Minibinder variants against the SUKH-4 immunity protein

The target was the SUKH-4 immunity protein from Actinomycetes.

Target sequence: MTEDRADLLTLLRRLDDPQHREWPRDYDRRETAALFDRLVKRLEGDFACRCATEQDTQDSSEYGRVTVPAAATVRGTRIVICISKFGSLALVCADNPGAFLGTEEALTAGELDPGDLRKADRALGDLGYAVLPEELLESTYDGPSRLHHHVERPSWWHRFFGTF

Starting binder: MKRTVEIRYGDRVKTSPYGDPNRSVEYQEAMARRLAKNKARRMGVDYDVEFEEDEDGNRKAIIYLFPKQ

Backbone model:
Amino acid sequence: MTEDRADLLTLLRRLDDPQHREWPRDYDRRETAALFDRLVKRLEGDFACRCATEQDTQDSSEYGRVTVPAAATVRGTRIVICISKFGSLALVCADNPGAFLGTEEALTAGELDPGDLRKADRALGDLGYAVLPEELLESTYDGPSRLHHHVERPSWWHRFFGTF
Amino acid sequence: MKRTVEIRYGDRVKTSPYGDPNRSVEYQEAMARRLAKNKARRMGVDYDVEFEEDEDGNRKAIIYLFPKQ
């Protein structure tokens, strides 16, 4: 994970354009939505469920979220996948984004099944999303972009996945 | 019955489905407090948590995030 972590941080810094805070310069809303719809259908198939979605979020660097309902997961805890408008970045979160300090904590707590995580990661990877460990995003944001003044100590999370 | 979470920071509000009705109220409340604590830590802010139930039995967890003194 250490070398992968350094590569991921390099990616985040490359995506961090201070002149485009909410969406990247060449943001293609239609293409982003189409890929998201494919992800939803893939997850519905993989988990044999109907997923709840939020998409095309206004005033946010986050594009949207897809939720695998608790009834469809091995541990009975929903899985929330967050998608950034930037770089096809994705997070896999148990229960709610931020409820755990990343997937490692959720796995240890017994609230995320390793098989379910692998299934979600595979679906994301097959569609070309860049899956980030949520723990990586806990780091204090030190890039050149000016973030919302409401966040007292912004992190890399806030750069690419909005305030919440 | 529905369960939702509302997260407030200044004039910014996000509401979303939250929790499984098949889990206990104590479980939902514990998870909401965990979420509030972790989000507040991530943002460098303080938090408080309230719970509401309406006449139809729908439950809402309200997470208040606010700057430290």
């Amino acid at each position: 994970m250490t070398e992968d972590r350094a590569d991921l941080l390099t990616l985040l810094r490359r995506l961090d354009d201070p002149q485009h805070r909410e969406w990247p310069r060449d943001y293609d809303r239609r293409e982003t939505a189409a890929l998201f719809d494919r992800l939803v259908k893939r997850l519905e198939g993989d988990f044999a469920c109907r997923c709840a979605t939020e998409q095309d979020t206004q005033d946010s660097s986050e594009y949207g979220r897809v939720t695998v309902p608790a009834a469809a997961t091995v541990r009975g805890t929903r899985i929330v996948i967050c998608i950034s408008k930037f770089g096809s970045l994705a997070l896999v979160c148990a229960d709610n984004p931020g409820a755990f300090l990343g997937t490692e904590e959720a796995l240890t707590a017994g609230e995320l099944d390793p098989g379910d995580l692998r299934k979600a990661d595979r679906a994301l990877g097959d569609l070309g999303y860049a899956v980030l460990p949520e723990e990586l995003l806990e780091s204090t944001y030190d890039g050149p972009s000016r973030l919302h003044h409401h966040v007292e100590r912004p992190s890399w999370w806030h750069r690419f996945f909005g305030t919440f | 019955m529905k369960r939702t979470v509302e997260i407030r920071y200044g004039d910014r509000v996000k509401t979303s489905p939250y929790g499984d009705p098949n889990r206990s109220v104590e479980y939902q409340e514990a998870m909401a407090r965990r979420l509030a604590k972790n989000k507040a830590r991530r943002m460098g802010v303080d938090y408080d948590v309230e719970f509401e139930e309406d006449e139809d039995g729908n439950r809402k967890a309200i997470i208040y995030l606010f700057p430290k003194q």

All structures and shifts in binding described here were predicted, not measured.

1. Per the model, changing arginine 3 to leucine and aspartate 20 to asparagine probably boosted affinity greatly, and this variant became the current lead. Position 3, on the first strand, had no lasting target contact either way. In a binder loop, Asp20 had rested against target Ala70, whereas Asn20 hydrogen-bonded to target Glu111 and the Arg75 backbone. Neighbouring binder residues gained bonds to target Asp95 and Asn96, although binder Tyr18 lost its bond to Asp95 and binder Tyr9 left target His150. Removing a negative charge near Glu111 may have helped, but neither change was tested alone.

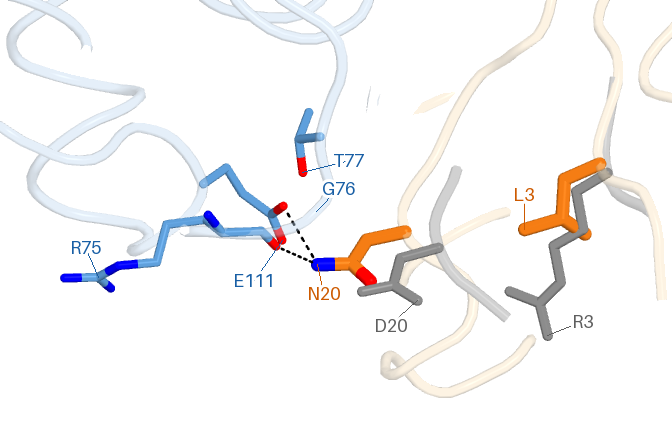
Aspartate 20 to asparagine and arginine 3 to leucine, with the old binder laid onto the new pose, old side chains gray, new ones orange, and target Arg75, Gly76, Thr77 and Glu111 blue. The close-ups each come from a single predicted structure, whose polar contacts are dashed; the text goes by what most predictions agree on, which may be fewer bonds.

2. As for valine 13 to leucine and arginine 42 to tyrosine, the binder ended up with far worse predicted binding, and no reliable pose emerged. Binder Val13, on the second strand, had only grazed target Phe164. Arg42, on the binder's helix, had formed salt bridges with target Glu134 and Glu138, so its lost charge seemed the likelier cause.

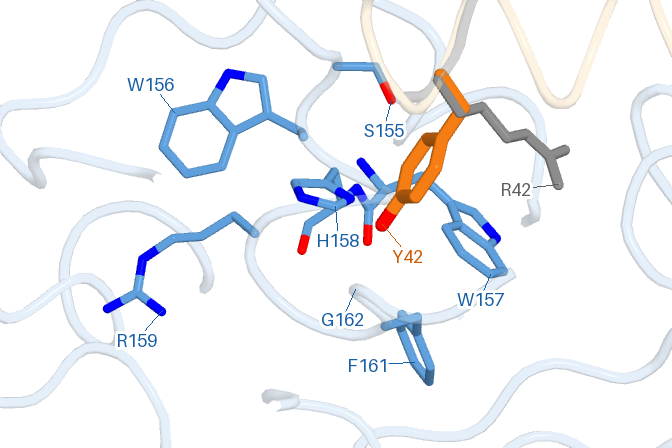
Arginine 42 to tyrosine, overlaid on the earlier pose near target Ser155, Trp157 and His158.

3. With asparagine 38 to valine and lysine 39 to glutamate, the variant likely ranked far below the current lead, and the model could not place it with confidence. On the binder's helix, Asn38 had hydrogen-bonded to the target's Gly98 backbone, and Lys39 had lain against target Phe164. Valine's side chain cannot make that bond, and glutamate reversed a charge, so either could have been responsible.

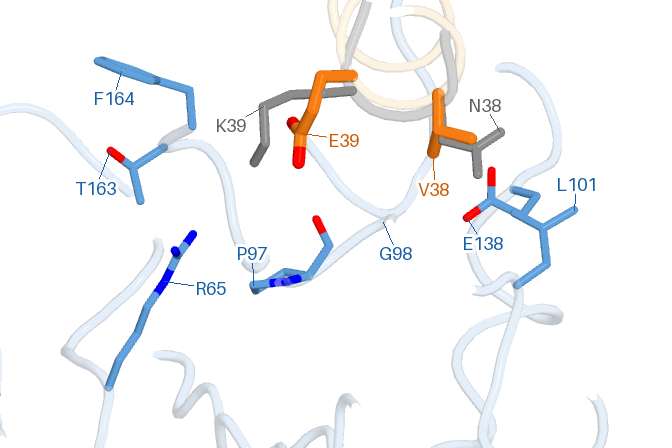
Asparagine 38 to valine and lysine 39 to glutamate, overlaid on the earlier pose near target Arg65, Gly98 and Phe164.

4. The model indicated that asparagine 38 to methionine probably lowered affinity. Binder Met38 still touched target Gly98 but lost the hydrogen bond to its backbone and the contact with target Leu101. This suggested that the site rewarded a polar amide over hydrophobic bulk.

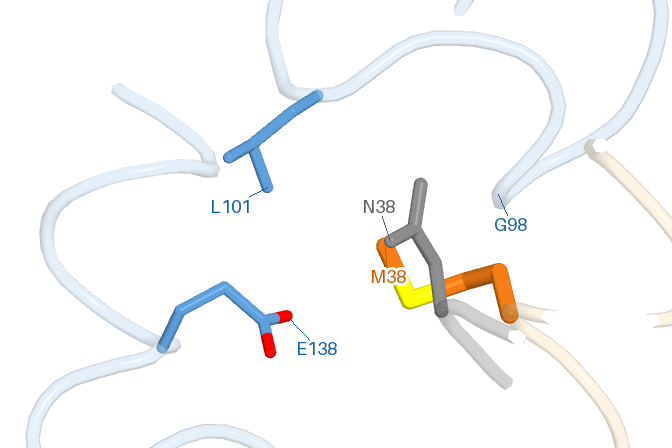
Asparagine 38 to methionine, with target Gly98, Leu101 and Glu138.

5. After asparagine 20 was changed to tyrosine, the binder was predicted to bind far worse and had no dependable pose. The large ring probably could not reproduce the hydrogen bonds from binder Asn20 to target Glu111 and the Arg75 backbone.

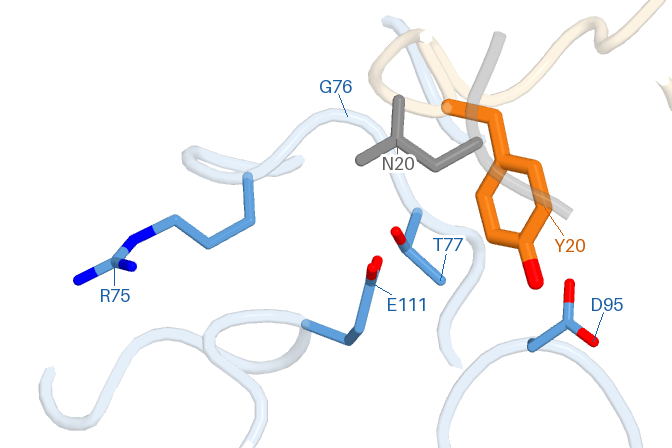
Asparagine 20 to tyrosine, overlaid on the earlier pose near target Arg75 and Glu111.

6. With lysine 14 to arginine and arginine 23 to lysine, the variant likely ranked alongside the current lead in predicted binding, and neither change was kept. On the binder's second strand, Arg14 retained the salt bridge to target Glu54, added another to Glu62 and bonded to the Phe164 backbone, while staying near the target's like-charged Arg65. In the binder's loop, Lys23 still paired with target Glu111 but lost the bond to the Ala109 backbone. Gains and losses may have cancelled.

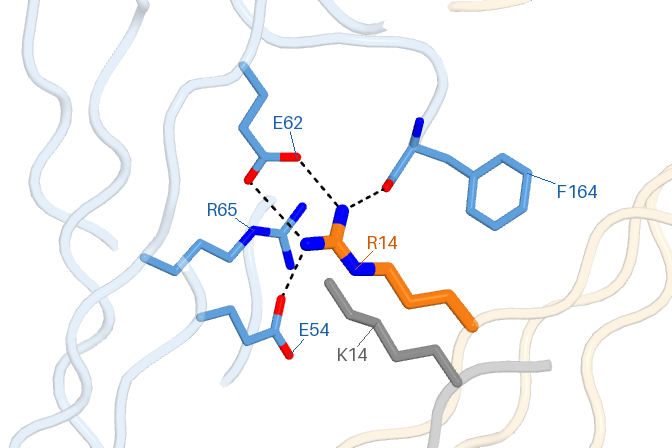
Lysine 14 to arginine, with target Glu54, Glu62, Arg65 and Phe164.

7. According to the model, arginine 42 to tyrosine with methionine 43 to leucine probably cut affinity sharply. On the binder's helix, Tyr42 merely leaned on target Glu138, without arginine's salt bridges or its contacts with target Ser155 and Trp157. Binder Leu43 met target His158 instead of Phe164. The lost charge was again a plausible cause, though it was not isolated.

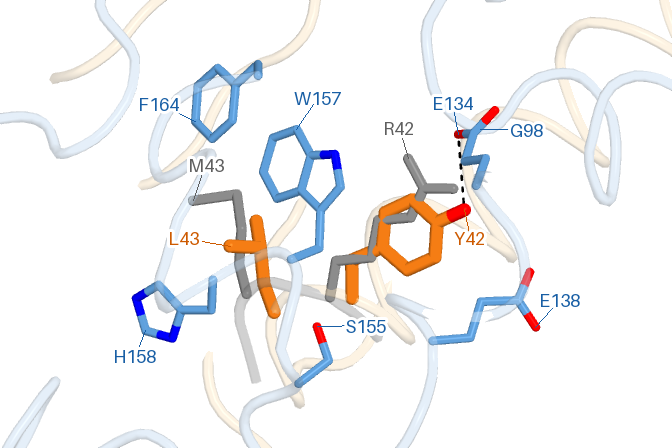
Arginine 42 to tyrosine and methionine 43 to leucine, with target Glu134, Glu138, His158 and Phe164.

8. As for isoleucine 7 to valine, computed binding ended up far worse. This residue on the binder's first strand touched target Phe164 in both forms. Elsewhere, binder Ser16 and Pro17 lost their hydrogen bonds to target Asn96, while other bonds appeared. The smaller side chain may have fitted Phe164 less snugly, but the contacts did not clearly explain so large a drop.

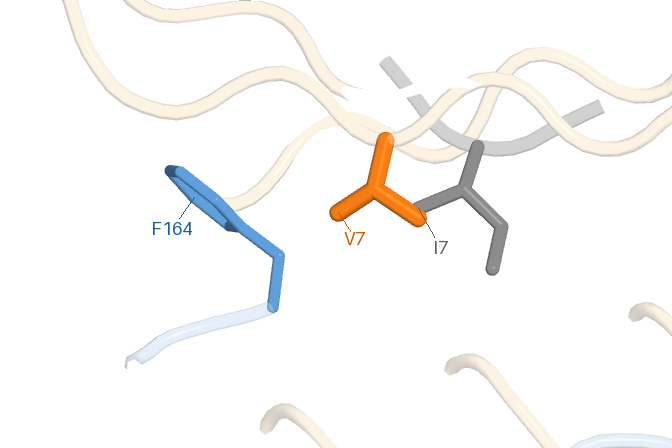
Isoleucine 7 to valine, with target Phe164.

9. Carrying tyrosine 18 to histidine and leucine 35 to methionine, the variant likely fell far below the current lead, and its modelled placement was uncertain. Tyr18, in the binder's loop, had only brushed target Asp95 and Asn96, while Leu35, on its helix, had sat against target Asn96, Gly98 and Ala99. Either change could have disturbed the fit against this target loop.

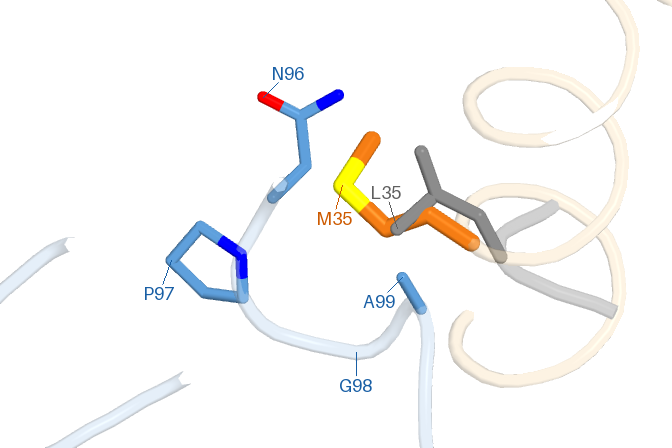
Leucine 35 to methionine, with target Asn96, Pro97, Gly98 and Ala99.

10. Per the model, valine 13 to aspartate with asparagine 20 to leucine probably lowered affinity greatly, leaving no trustworthy pose. Leucine is close to asparagine in size, but its side chain could not supply the hydrogen bonds to target Arg75 and Glu111. The new charge at binder position 13, near target Phe164, may also have contributed.

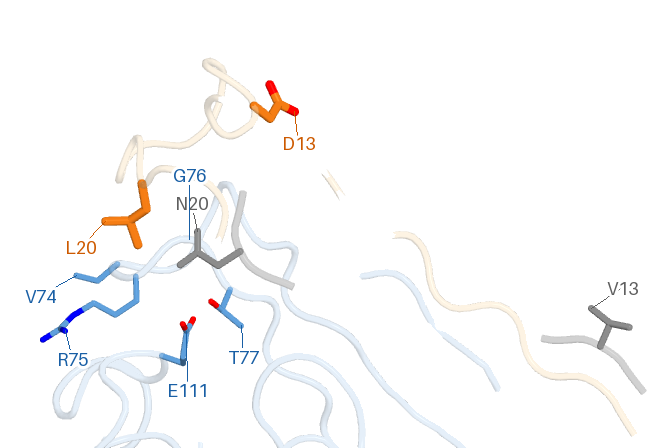
Valine 13 to aspartate and asparagine 20 to leucine, overlaid on the earlier pose with target Arg75 and Glu111.

11. When arginine 41 was changed to glutamine, the binder ended up binding worse in the prediction. Arg41, on the binder's helix, had formed a salt bridge with target Glu138, whereas neutral Gln41 found no lasting partner. The charge pair therefore appeared useful.

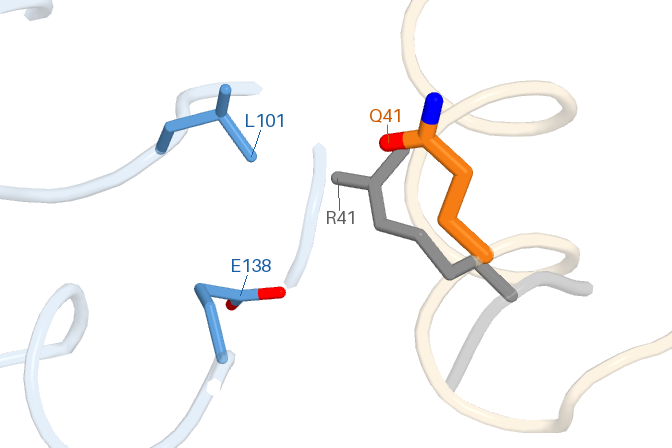
Arginine 41 to glutamine, with target Leu101 and Glu138.

12. With proline 17 to valine and glutamine 69 to alanine, predicted binding likely ranked far below that of the current lead. Pro17, on the binder's second strand, had pressed against target Arg78, which valine hardly reached, and binder Gly19 lost its backbone bond to target Asp95. The binder's terminal position 69 made no stable contact either way, so losing the rigid proline seemed the likelier cause.

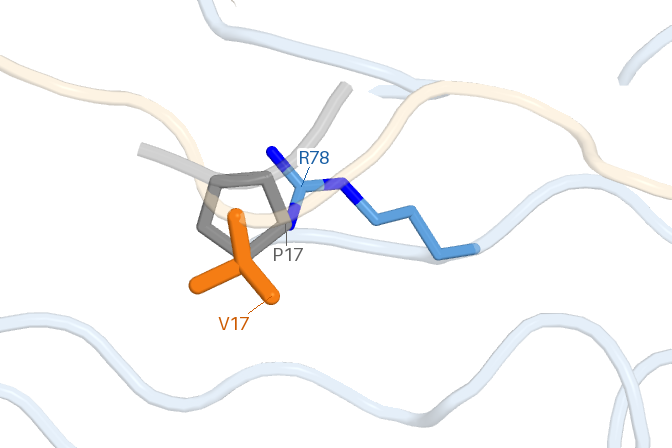
Proline 17 to valine near target Arg78, with the old binder laid onto the new pose.

13. The model suggested that arginine 41 to isoleucine weakened affinity greatly, and it gave no convincing pose. Like glutamine, isoleucine could not form the salt bridge to target Glu138. Its hydrophobic, beta-branched side chain may have suited this helix position even less.

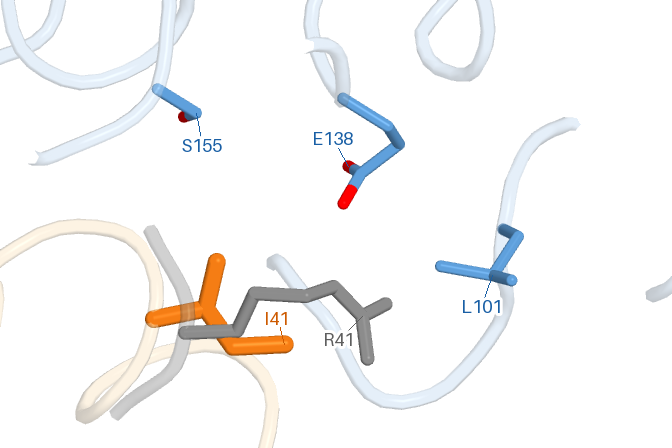
Arginine 41 to isoleucine, overlaid on the earlier pose near target Leu101, Glu138 and Ser155.

14. As for methionine 31 to leucine, the binder ended up with better predicted binding and became the current lead. On the binder's helix, Met31 had touched target Asp95 and Phe100, while Leu31 touched only Phe100. No new contact explained the gain, though the less flexible leucine may have settled against the ring more readily.

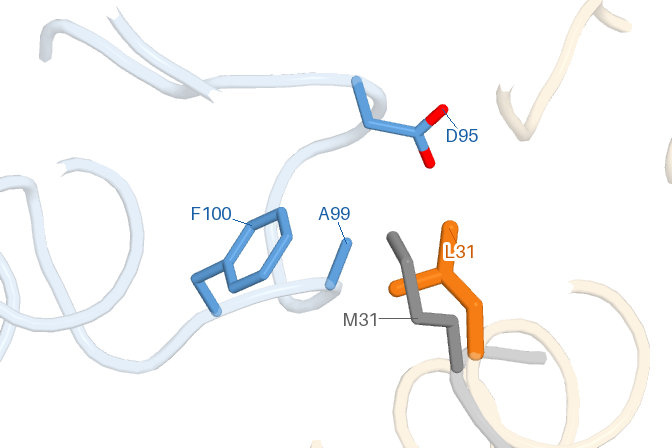
Methionine 31 to leucine, with target Asp95, Ala99 and Phe100.

15. With leucine 35 to valine, the variant was expected to rank far below the current lead. The shorter side chain on the binder's helix reached target Ala99 but no longer Asn96 or Gly98. The binder also shifted, so that its Ile7 and Arg12 left target Phe164 and its Lys14 lost the salt bridge to target Glu54. Leucine's reach apparently helped to seat the whole binder.

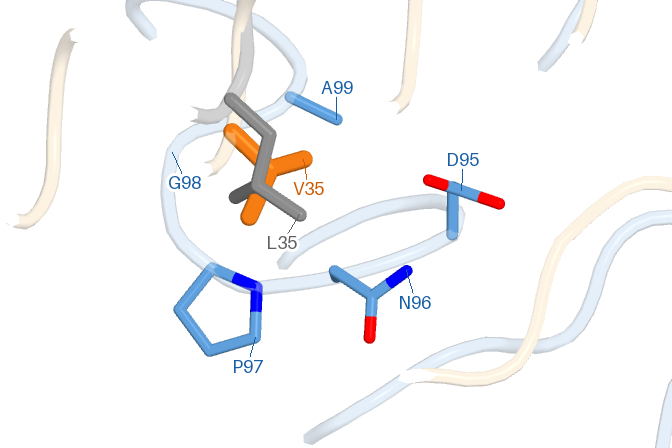
Leucine 35 to valine, with target Asn96, Gly98 and Ala99.

16. Per the model, tyrosine 18 to phenylalanine probably boosted affinity, making this variant the current lead. Where binder Tyr18 had only skimmed target Asp95 and Asn96, Phe18 nestled against both and against Ala99. Binder Lys39 gained a hydrogen bond to target Asn96, although binder Pro17 lost its contacts. Removing the hydroxyl may have let the ring sit closer to the target loop.

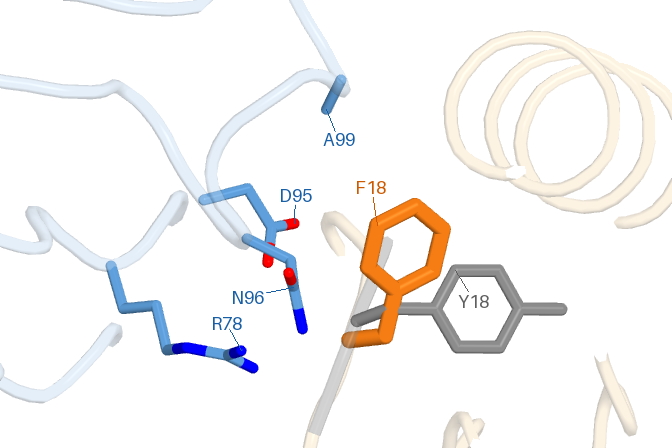
Tyrosine 18 to phenylalanine, with target Asp95, Asn96 and Ala99.

17. After arginine 23 was changed to tyrosine, modelled binding ended up far worse, with no reliable placement. Arg23, in the binder's loop, had formed a salt bridge with target Glu111 and a hydrogen bond to the Ala109 backbone. A stiff, uncharged ring presumably could not replace it, whereas lysine had earlier preserved the salt bridge.

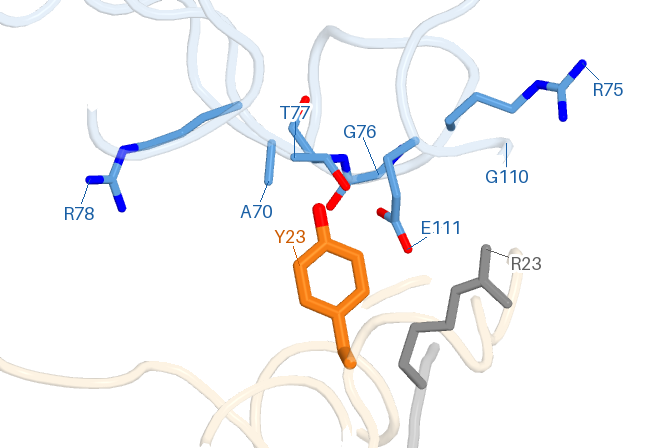
Arginine 23 to tyrosine, overlaid on the earlier pose near target Thr77, Gly110 and Glu111.

18. With arginine 42 to lysine, the variant likely ranked far below the current lead in computed binding. Binder Lys42 kept the salt bridges to target Glu134 and Glu138 but lost the contact with target Trp157 and the hydrogen bonds to target Pro97 and Ser155. Charge alone thus seemed insufficient, and arginine's broad, flat guanidinium group probably offered a fit that neither lysine nor tyrosine matched.

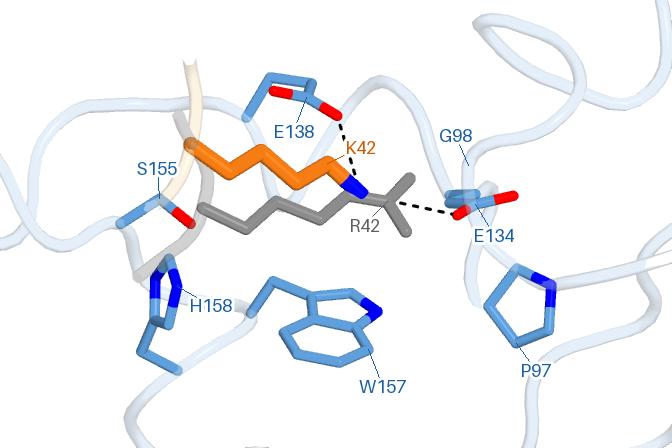
Arginine 42 to lysine, with target Pro97, Glu134, Glu138 and Trp157.

19. According to the model, leucine 31 to phenylalanine with lysine 68 to methionine probably reduced affinity sharply. On the binder's helix, Phe31 added target Asp95 to its contacts with Ala99 and Phe100, while binder Phe18 lost its packing on that same loop, which suggested crowding. Near the binder's end, Met68 gave up lysine's salt bridge to target Glu152. The effects could not be separated.

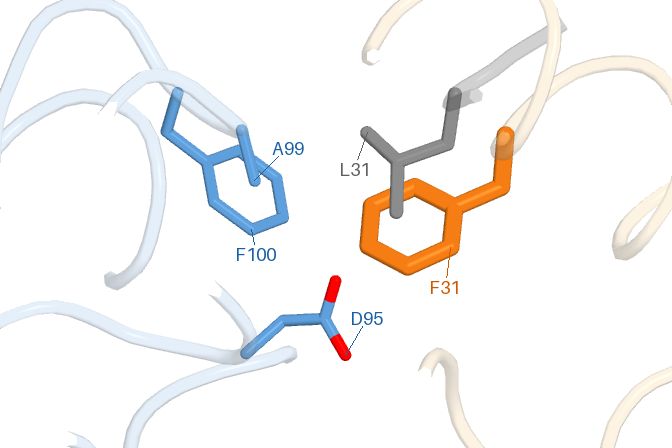
Leucine 31 to phenylalanine, with target Asp95, Ala99 and Phe100.

The best design overall was variant 16, which carried arginine 3 to leucine, tyrosine 18 to phenylalanine, aspartate 20 to asparagine and methionine 31 to leucine. It was predicted to bind far better than the starting binder, and its interface was modelled with confidence.

Final binder: MKLTVEIRYGDRVKTSPFGNPNRSVEYQEALARRLAKNKARRMGVDYDVEFEEDEDGNRKAIIYLFPKQ

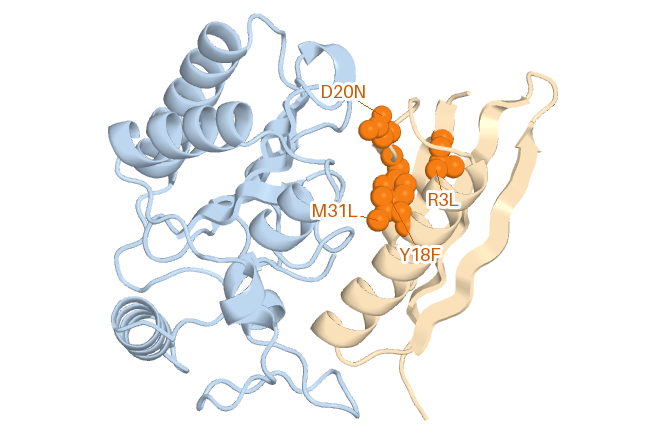
The whole final complex, with the target pale blue, the binder pale orange and the side chains that differ from the start as orange spheres.

The predictions favored closely fitted hydrophobic side chains against the target loop from Asp95 to Leu101, namely binder Phe18, Leu31 and Leu35, with the amide of binder Asn38 bonding to that loop's backbone. Target Phe164 was surrounded by binder Ile7, Tyr9, Arg12, Lys14, Lys39, Met43 and Leu65. Near target Glu111, the preferred design had a neutral hydrogen-bonding residue at binder position 20 and a positive one at 23. On the binder's helix, the predictions favored Arg41 opposite target Glu138, and specifically arginine at 42, opposite target Glu134, Glu138 and Trp157.

They disfavored shortening binder Ile7 or Leu35 to valine, replacing its Asn20 or Asn38 with aromatic or hydrophobic residues, removing the charge at 23 or 41, and even substituting lysine at 42. Keeping binder Pro17, Lys39, Met43 and Lys68 and avoiding a ring at 31 also looked prudent, though that evidence came only from paired changes.